Mutations in a Minibinder Designed Against Flavin Reductase

The target was flavin reductase from an Acidimicrobiia bacterium.

Target sequence: MTVVTSAHGGEASGMTVSAFSSVSMDPPLVLVCLTRGKPTTDLIEGSRRFVVNILAADQQTVSDQFAYLDAEERLFSVAYEQDDTGLPVLDGAVAHLVCRVQRTEEAGDHLIFIGEVESGDVSDGDPLLYYRGAYLG

Starting binder sequence: SSIETLMFKLMIILIKQNPSEATAVTALLFLKEMRKRIKNGKASPEEERLYRKLLRVFRRNFPDYPVEDIIDDDDDDDDDD

In silico complex, binder last:
């Protein structure tokens, strides 16, 4: 499970996303799908920047918080730091990827963001698993 | 190169998160590319270590894939080079 975070115009938020994929190694591309008209989606459209936070196996509560809390409450519910441009990076994640939007595609009630990875970190921890509507592990 | 290392580490995490057919295909492409770099002497020690780690994680999660046959399919025996 992932949480996609962004910031624009002095505002910041995030949302839980299961639709994440690696696309290319060179150039280093990833893909996320977000519901149109959500606060986090609008922040990404404005800033052209986002962070993919790959949650650790012990972060089920974070996943639920970024799915069900009101968008303005989510970052107050967790420990996070900001990158040089103000993008939230969640503490305790097994990985984070700082991305610039390369392309945006409309797909029904979602937007597909293809992002180029500019920086990040990956630890040796185990990711939070989500299968058939349930967390595993 | 540091971003390429990051993407390789990401692939290991993605296999653990979702060991699907699409993930397997992408991982095989990463393995195949890195194997060529190792054979050509263009891979760092860290990149060789990550290649071996990804290969081990791949075999654990996709035990029915003939991974060596797939990643070596375009490679003749290069011992003569």
């Amino acid at each position: 499970m992932t949480v996609v975070t962004s910031a624009h115009g002095g505002e910041a938020s995030g949302m839980t996303v299961s639709a994440f994929s690696s696309v290319s190694m060179d150039p280093p591309l990833v893909l996320v799908c977000l519901t149109r008209g959500k606060p986090t989606t609008d922040l990404i459209e404005g800033s052209r920047r986002f962070v993919v936070n790959i949650l650790a196996a012990d972060q089920q509560t974070v996943s639920d918080q970024f799915a069900y809390l009101d968008a303005e409450e989510r970052l107050f519910s967790v420990a996070y730091e900001q990158d040089d441009t103000g993008l939230p990076v969640l503490d305790g994640a097994v990985a984070h990827l700082v991305c610039r939007v390369q392309r945006t595609e409309e797909a029904g009630d979602h937007l597909i963001f293809i992002g180029e990875v500019e920086s990040g970190d990956v630890s040796d921890g185990d990711p939070l698993l989500y299968y058939r509507g349930a967390y595993l592990g | 190169s540091s971003i390429e290392t990051l993407m390789f580490k990401l692939m290991i995490i993605l296999i653990k998160q979702n060991p699907s057919e699409a993930t397997a295909v992408t991982a095989l492409l990463f393995l195949k590319e890195m194997r060529k770099r190792i054979k050509n002497g263009k891979a760092s020690p860290e990149e060789e270590r990550l290649y071996r780690k990804l290969l081990r994680v791949f075999r654990r999660n996709f035990p029915d894939y003939p991974v060596e046959d797939i990643i070596d399919d375009d490679d003749d025996d290069d011992d003569d080079d």

All structures and outcomes described here were computed, not measured.

1. Carrying L6T, the binder was predicted to attach less firmly than its parent, the starting design. In the binder's first helix, L6 had rested against target strand residues L97, G120, D121 and V122. The mutant could not be placed reliably on the target, perhaps because threonine was too small and polar for this patch. The parent was kept.

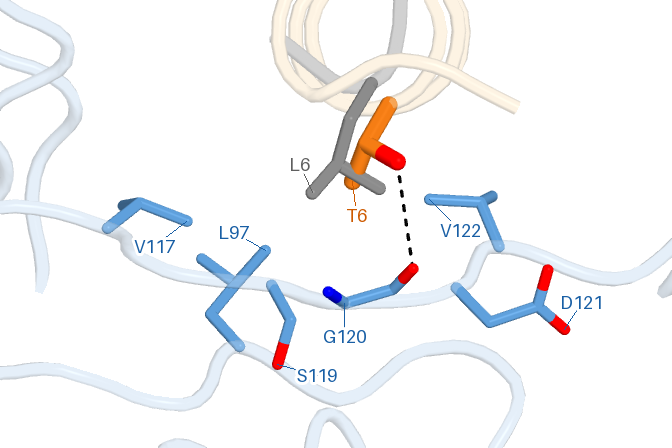
L6T beside target L97, V117 and S119 to V122, with the old side chain in gray, the new one in orange and target residues in blue. Only one of the repeated predictions is pictured each time, with dashes for its possible hydrogen bonds; the text goes by what most predictions agree on, which may be fewer bonds.

2. P45E left the binder about as potent as the parent in the prediction. Neither proline nor glutamate at this third-helix position made lasting contact with the target, and the mutation was dropped.

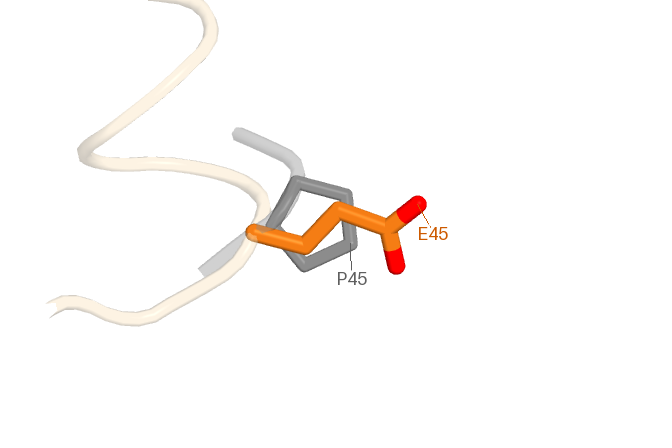
P45E, with no target residue near enough to be drawn.

3. Predicted binding under F8L and Q17M was improved. In the first helix, L8 kept phenylalanine's contact with target M25, while M17 kept glutamine's contacts with target P127 and L129 and added I54. Binder M34 also came against M25. Methionine plausibly suited its nonpolar neighbors better than an amide had, although neither mutation was tested alone. This mutant became the parent.

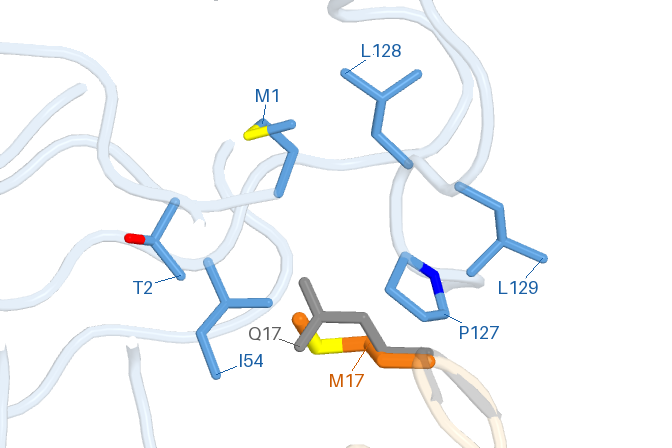
Q17M with target I54, P127 and L129 among the surrounding residues.

4. With M11Q, A22E, T26R and K39R, the binder was expected to bind better. M11 had made no steady contact, but Q11 hydrogen-bonded to target S22. In the second helix, T26 had only grazed S22, whereas R26 lay against it and hydrogen-bonded to its backbone and to target S21. Binder E22 newly brushed S21, position 39 stayed out of contact, and binder E33 gained contact with target M25. Polar partners for the serine-rich strand may have helped, but no single mutation could be credited. All four were carried forward.

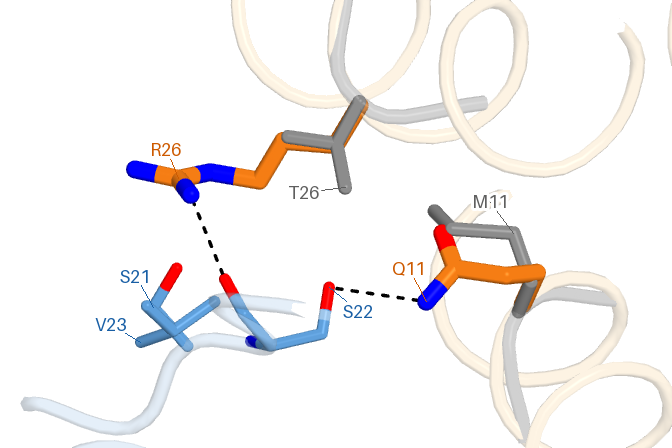
T26R and M11Q beside target S21, S22 and V23.

5. Introducing M34A raised predicted binding. Alanine in the second helix touched target M25, as methionine had, and binder R26 lost its hydrogen bond to target S21. These contacts did not explain the gain, though a long side chain was evidently unnecessary here. The mutant became the parent.

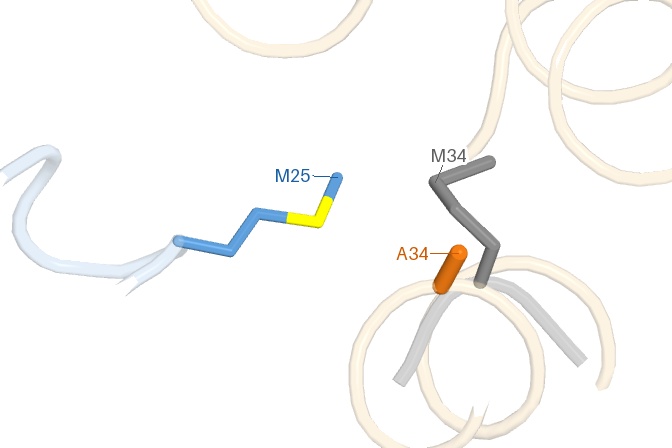
M34A next to target M25.

6. Under I3L, the computed affinity hardly moved. Near the start of the first helix, isoleucine had touched target P28 and E118, and leucine kept only P28. Binder L6 also lost contact with target S119. Both contacts appeared dispensable, and the parent was retained.

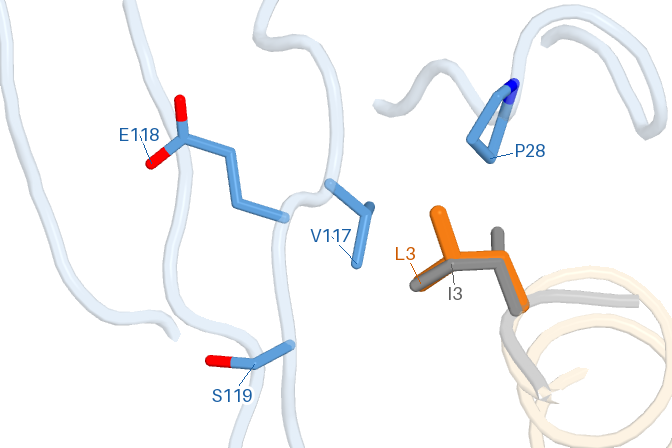
I3L near target P28, V117, E118 and S119.

7. Carrying E4D, L6K, I13V and R26L, the binder was predicted to attach far less firmly, and no dependable bound structure emerged. In the parent, E4 had touched target M25, L6 had covered L97 and S119 to D121, I13 had met I54, V122 and P127, and R26 had bonded to the S22 backbone. A charge in place of L6, a shorter side chain at 13 or the loss of arginine's hydrogen bond could each have contributed. The mutant was discarded.

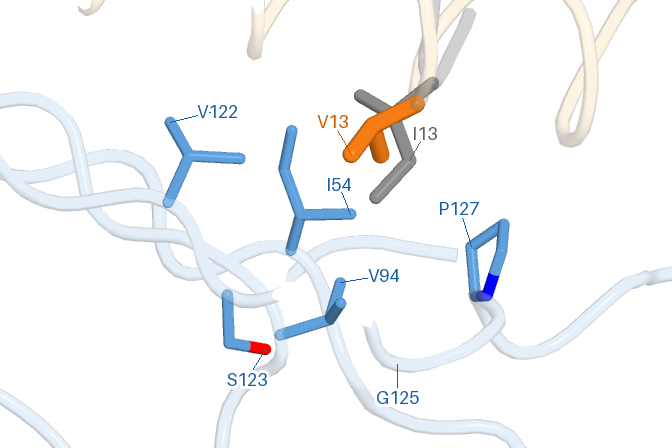
I13V among target residues including I54, V94, V122 and P127.

8. F30K rendered the binder much less potent in the model. From the second helix, phenylalanine had spanned target S22, S24 and M25. Lysine kept the M25 contact and hydrogen-bonded to S22, but it lost S24, and binder Q11 lost its own bond to S22. A flexible, charged chain was apparently a poor substitute for the broad nonpolar ring. F30 was kept.

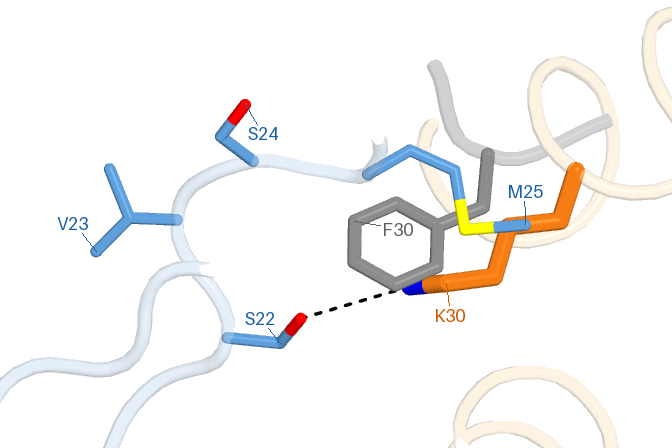
F30K alongside target S22, V23, S24 and M25.

9. Modelled binding under K9N and E33W was impaired. N9 still touched target V122. W33 kept glutamate's contact with target M25 but lost that with D26, ending a close approach of two negative charges. Elsewhere, binder M7 gained M25, E4 lost it, and M17 lost target I54. Any relief of repulsion was insufficient, and the loss could not be assigned to either mutation. Neither was kept.

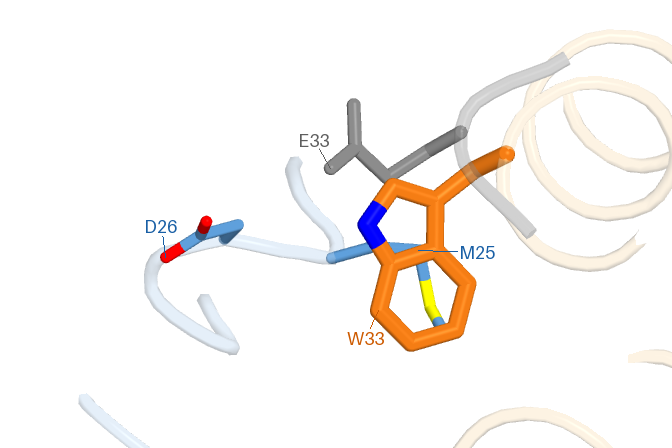
E33W beside target M25 and D26.

10. With L6A, the binder was expected to bind far worse. Alanine gave up leucine's contacts with target L97, S119, G120 and D121 and merely skimmed V122. Binder M7 lost target V117, and a new hydrogen bond from binder K9 to the V122 backbone did not compensate. Together with L6T, this suggested that position 6 needed nonpolar bulk to cover the strands. The parent stood.

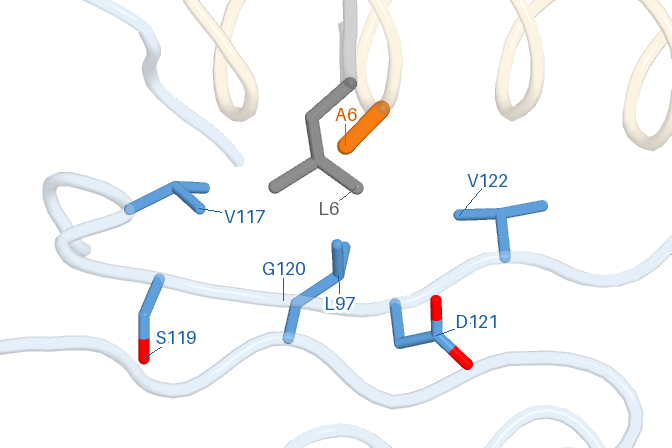
L6A facing target L97, V117 and S119 to V122.

11. Introducing I3V, L6H, F30D and K53Q sharply lowered predicted binding and left the binder's placement uncertain. I3 had touched target P28 and E118, and K53, in the third helix, had only just reached D124. The likelier causes were the polar replacements for L6 and F30, since both positions had already proved sensitive, but the effects were not separable. All four mutations were dropped.

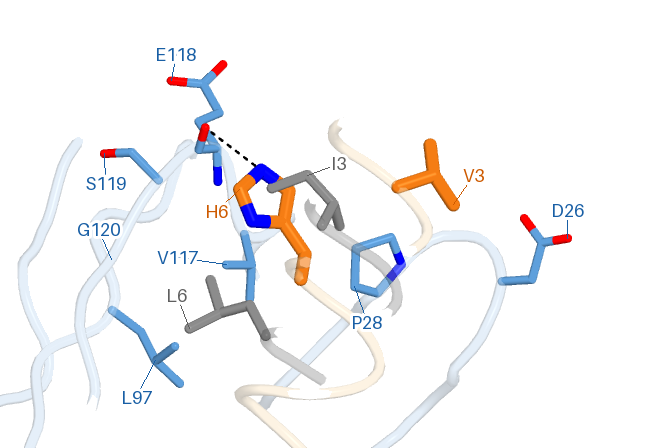
L6H and I3V near target residues including P28, L97, E118 and G120.

12. Under I3N, L10A, R26Q and F30W, the computed affinity moved steeply downward, again without a credible complex. In the parent's first helix, L10 had lain against target F20 and L97, a hydrophobic pair that alanine would probably struggle to reach. The other mutations altered residues contacting target P28, E118, S22, S24 and M25, so L10A could not be singled out. The parent was kept.

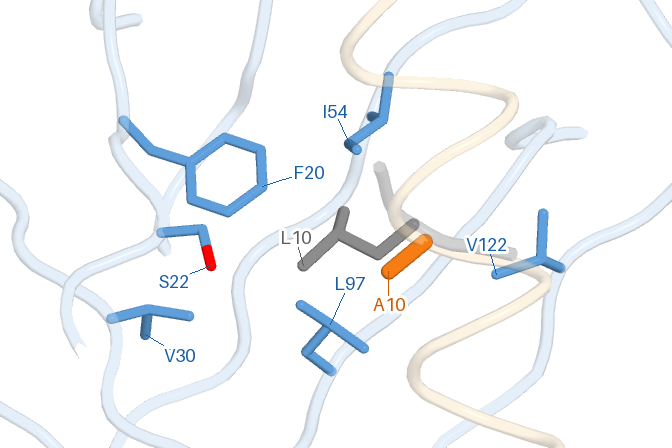
L10A with target F20, L97 and neighboring residues.

13. Carrying I3F and E4I, the binder was predicted to attach about as firmly as the parent. F3 added target V117 to isoleucine's contacts with P28 and E118, and I4 touched target M25 as glutamate had. Binder M7 exchanged V117 for M25, L6 exchanged S119 for V122, and E33 no longer lay close to target D26. The extra hydrophobicity seemed only to redistribute contacts, and the pair was not adopted.

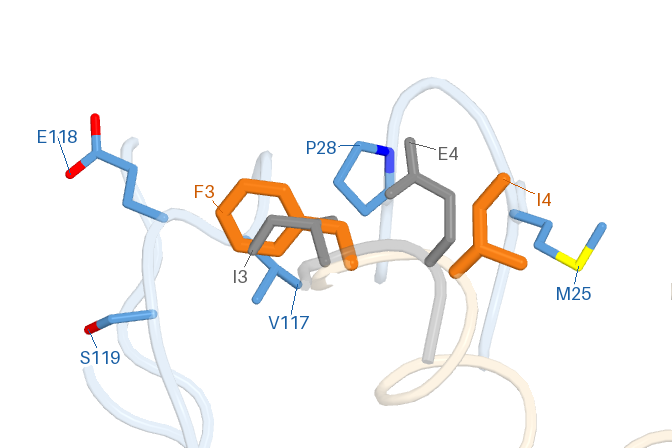
I3F and E4I near target M25, P28, V117, E118 and S119.

14. M17A, R26Y, F30W and E47L made the binder less potent in the prediction. A17 kept target P127 but lost I54. Y26 lay against target S22 and V23 without arginine's backbone hydrogen bond, and W30 kept only M25 of phenylalanine's partners. In the third helix, L47 lost glutamate's faint contact with M25. Binder E22 gained a hydrogen bond to target S21, but E4 and L8 left M25, and L14 left S22. This widespread loss of packing may have caused the decline, and the mutant was set aside.

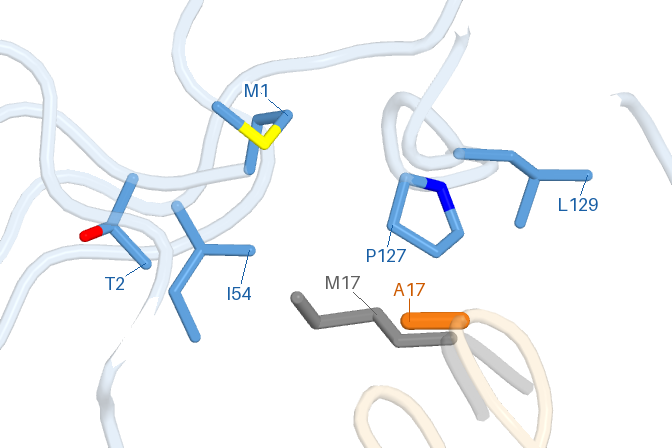
M17A near target I54, P127 and L129.

15. Predicted binding under I13L was improved. Leucine retained isoleucine's contacts with target I54, V122 and P127 and added V94, which I13 had touched in the starting design but not in the parent. Binder K16 lost contact with P127. Branching farther from the backbone may have let leucine fit this hydrophobic cluster better, and leucine also generally favors helices. The mutant became the parent.

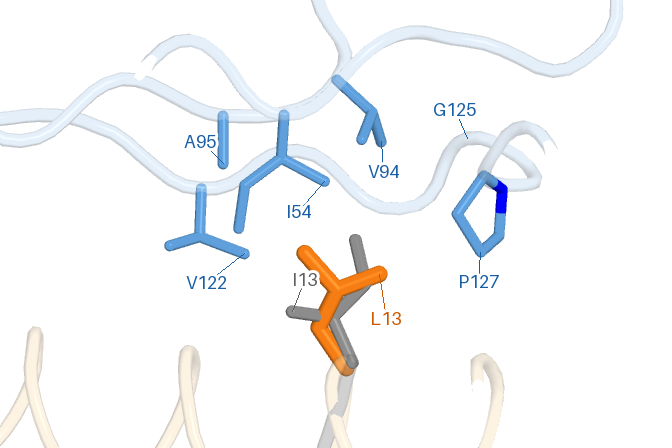
I13L surrounded by target residues including I54, V94, V122 and P127.

16. With E33L, the binder was expected to bind far worse. Leucine touched target M25, as glutamate had, and removed the negative charge near target D26, so the contacts offered no explanation. The result echoed the decline of the mutant containing E33W, and glutamate was retained.

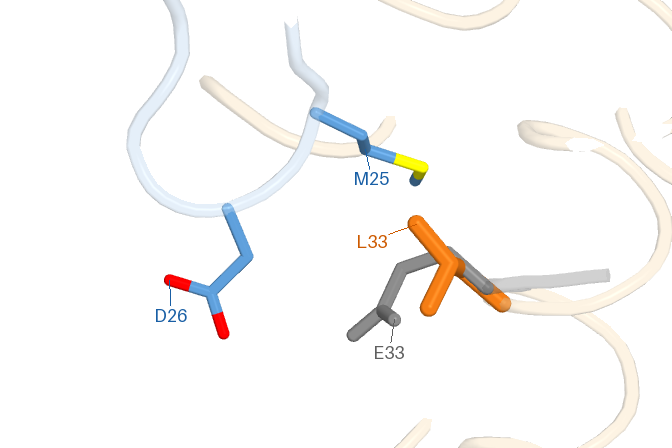
E33L beside target M25 and D26.

17. Introducing L6I left predicted binding essentially intact. Isoleucine kept leucine's contacts with target S119 and G120 but lost L97 and D121. Since threonine and alanine had fared poorly, size and hydrophobicity seemed to matter more here than any particular contact. The parent was kept.

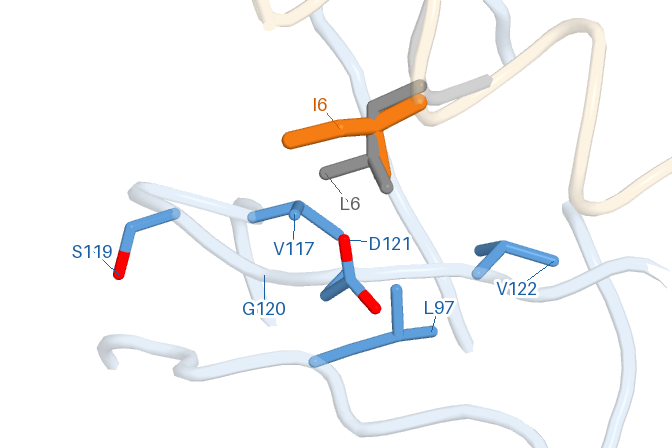
L6I against target L97, V117 and S119 to V122.

The best design was mutant 15, which carried F8L, M11Q, I13L, Q17M, A22E, T26R, M34A and K39R. It was predicted to bind far better than the starting design, with a confidently modelled interface.

Final binder sequence: SSIETLMLKLQILLIKMNPSEETAVRALLFLKEARKRIRNGKASPEEERLYRKLLRVFRRNFPDYPVEDIIDDDDDDDDDD

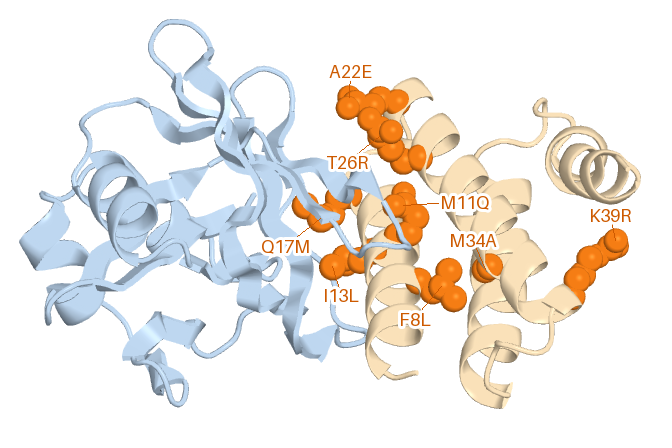
The final complex, with the target in pale blue, the binder in pale orange and side chains that differ from the start as orange spheres.

Overall, the predictions favored a first helix that laid sizable aliphatic side chains across the target's strands. Position 6 called for leucine or isoleucine over target S119 and G120, and position 13 did best with leucine among I54, V94, V122 and P127. Binder L10 and L14 covered target F20, M7 met P28 and V117, and M17 reached I54, P127 and L129, although none of these was tested alone. Position 3 tolerated several hydrophobic residues.

The favored polar contacts ran from binder Q11 and R26 to target S22, with a salt bridge from binder K16 to target D126. Around target M25, the predictions preferred phenylalanine to lysine at 30, alanine to methionine at 34, and glutamate to leucine at 33 despite the nearby D26. They argued against small or polar residues at 6, against trading the ring at 30 for a charge, and against assuming that more hydrophobic surface or the removal of a like charge would help.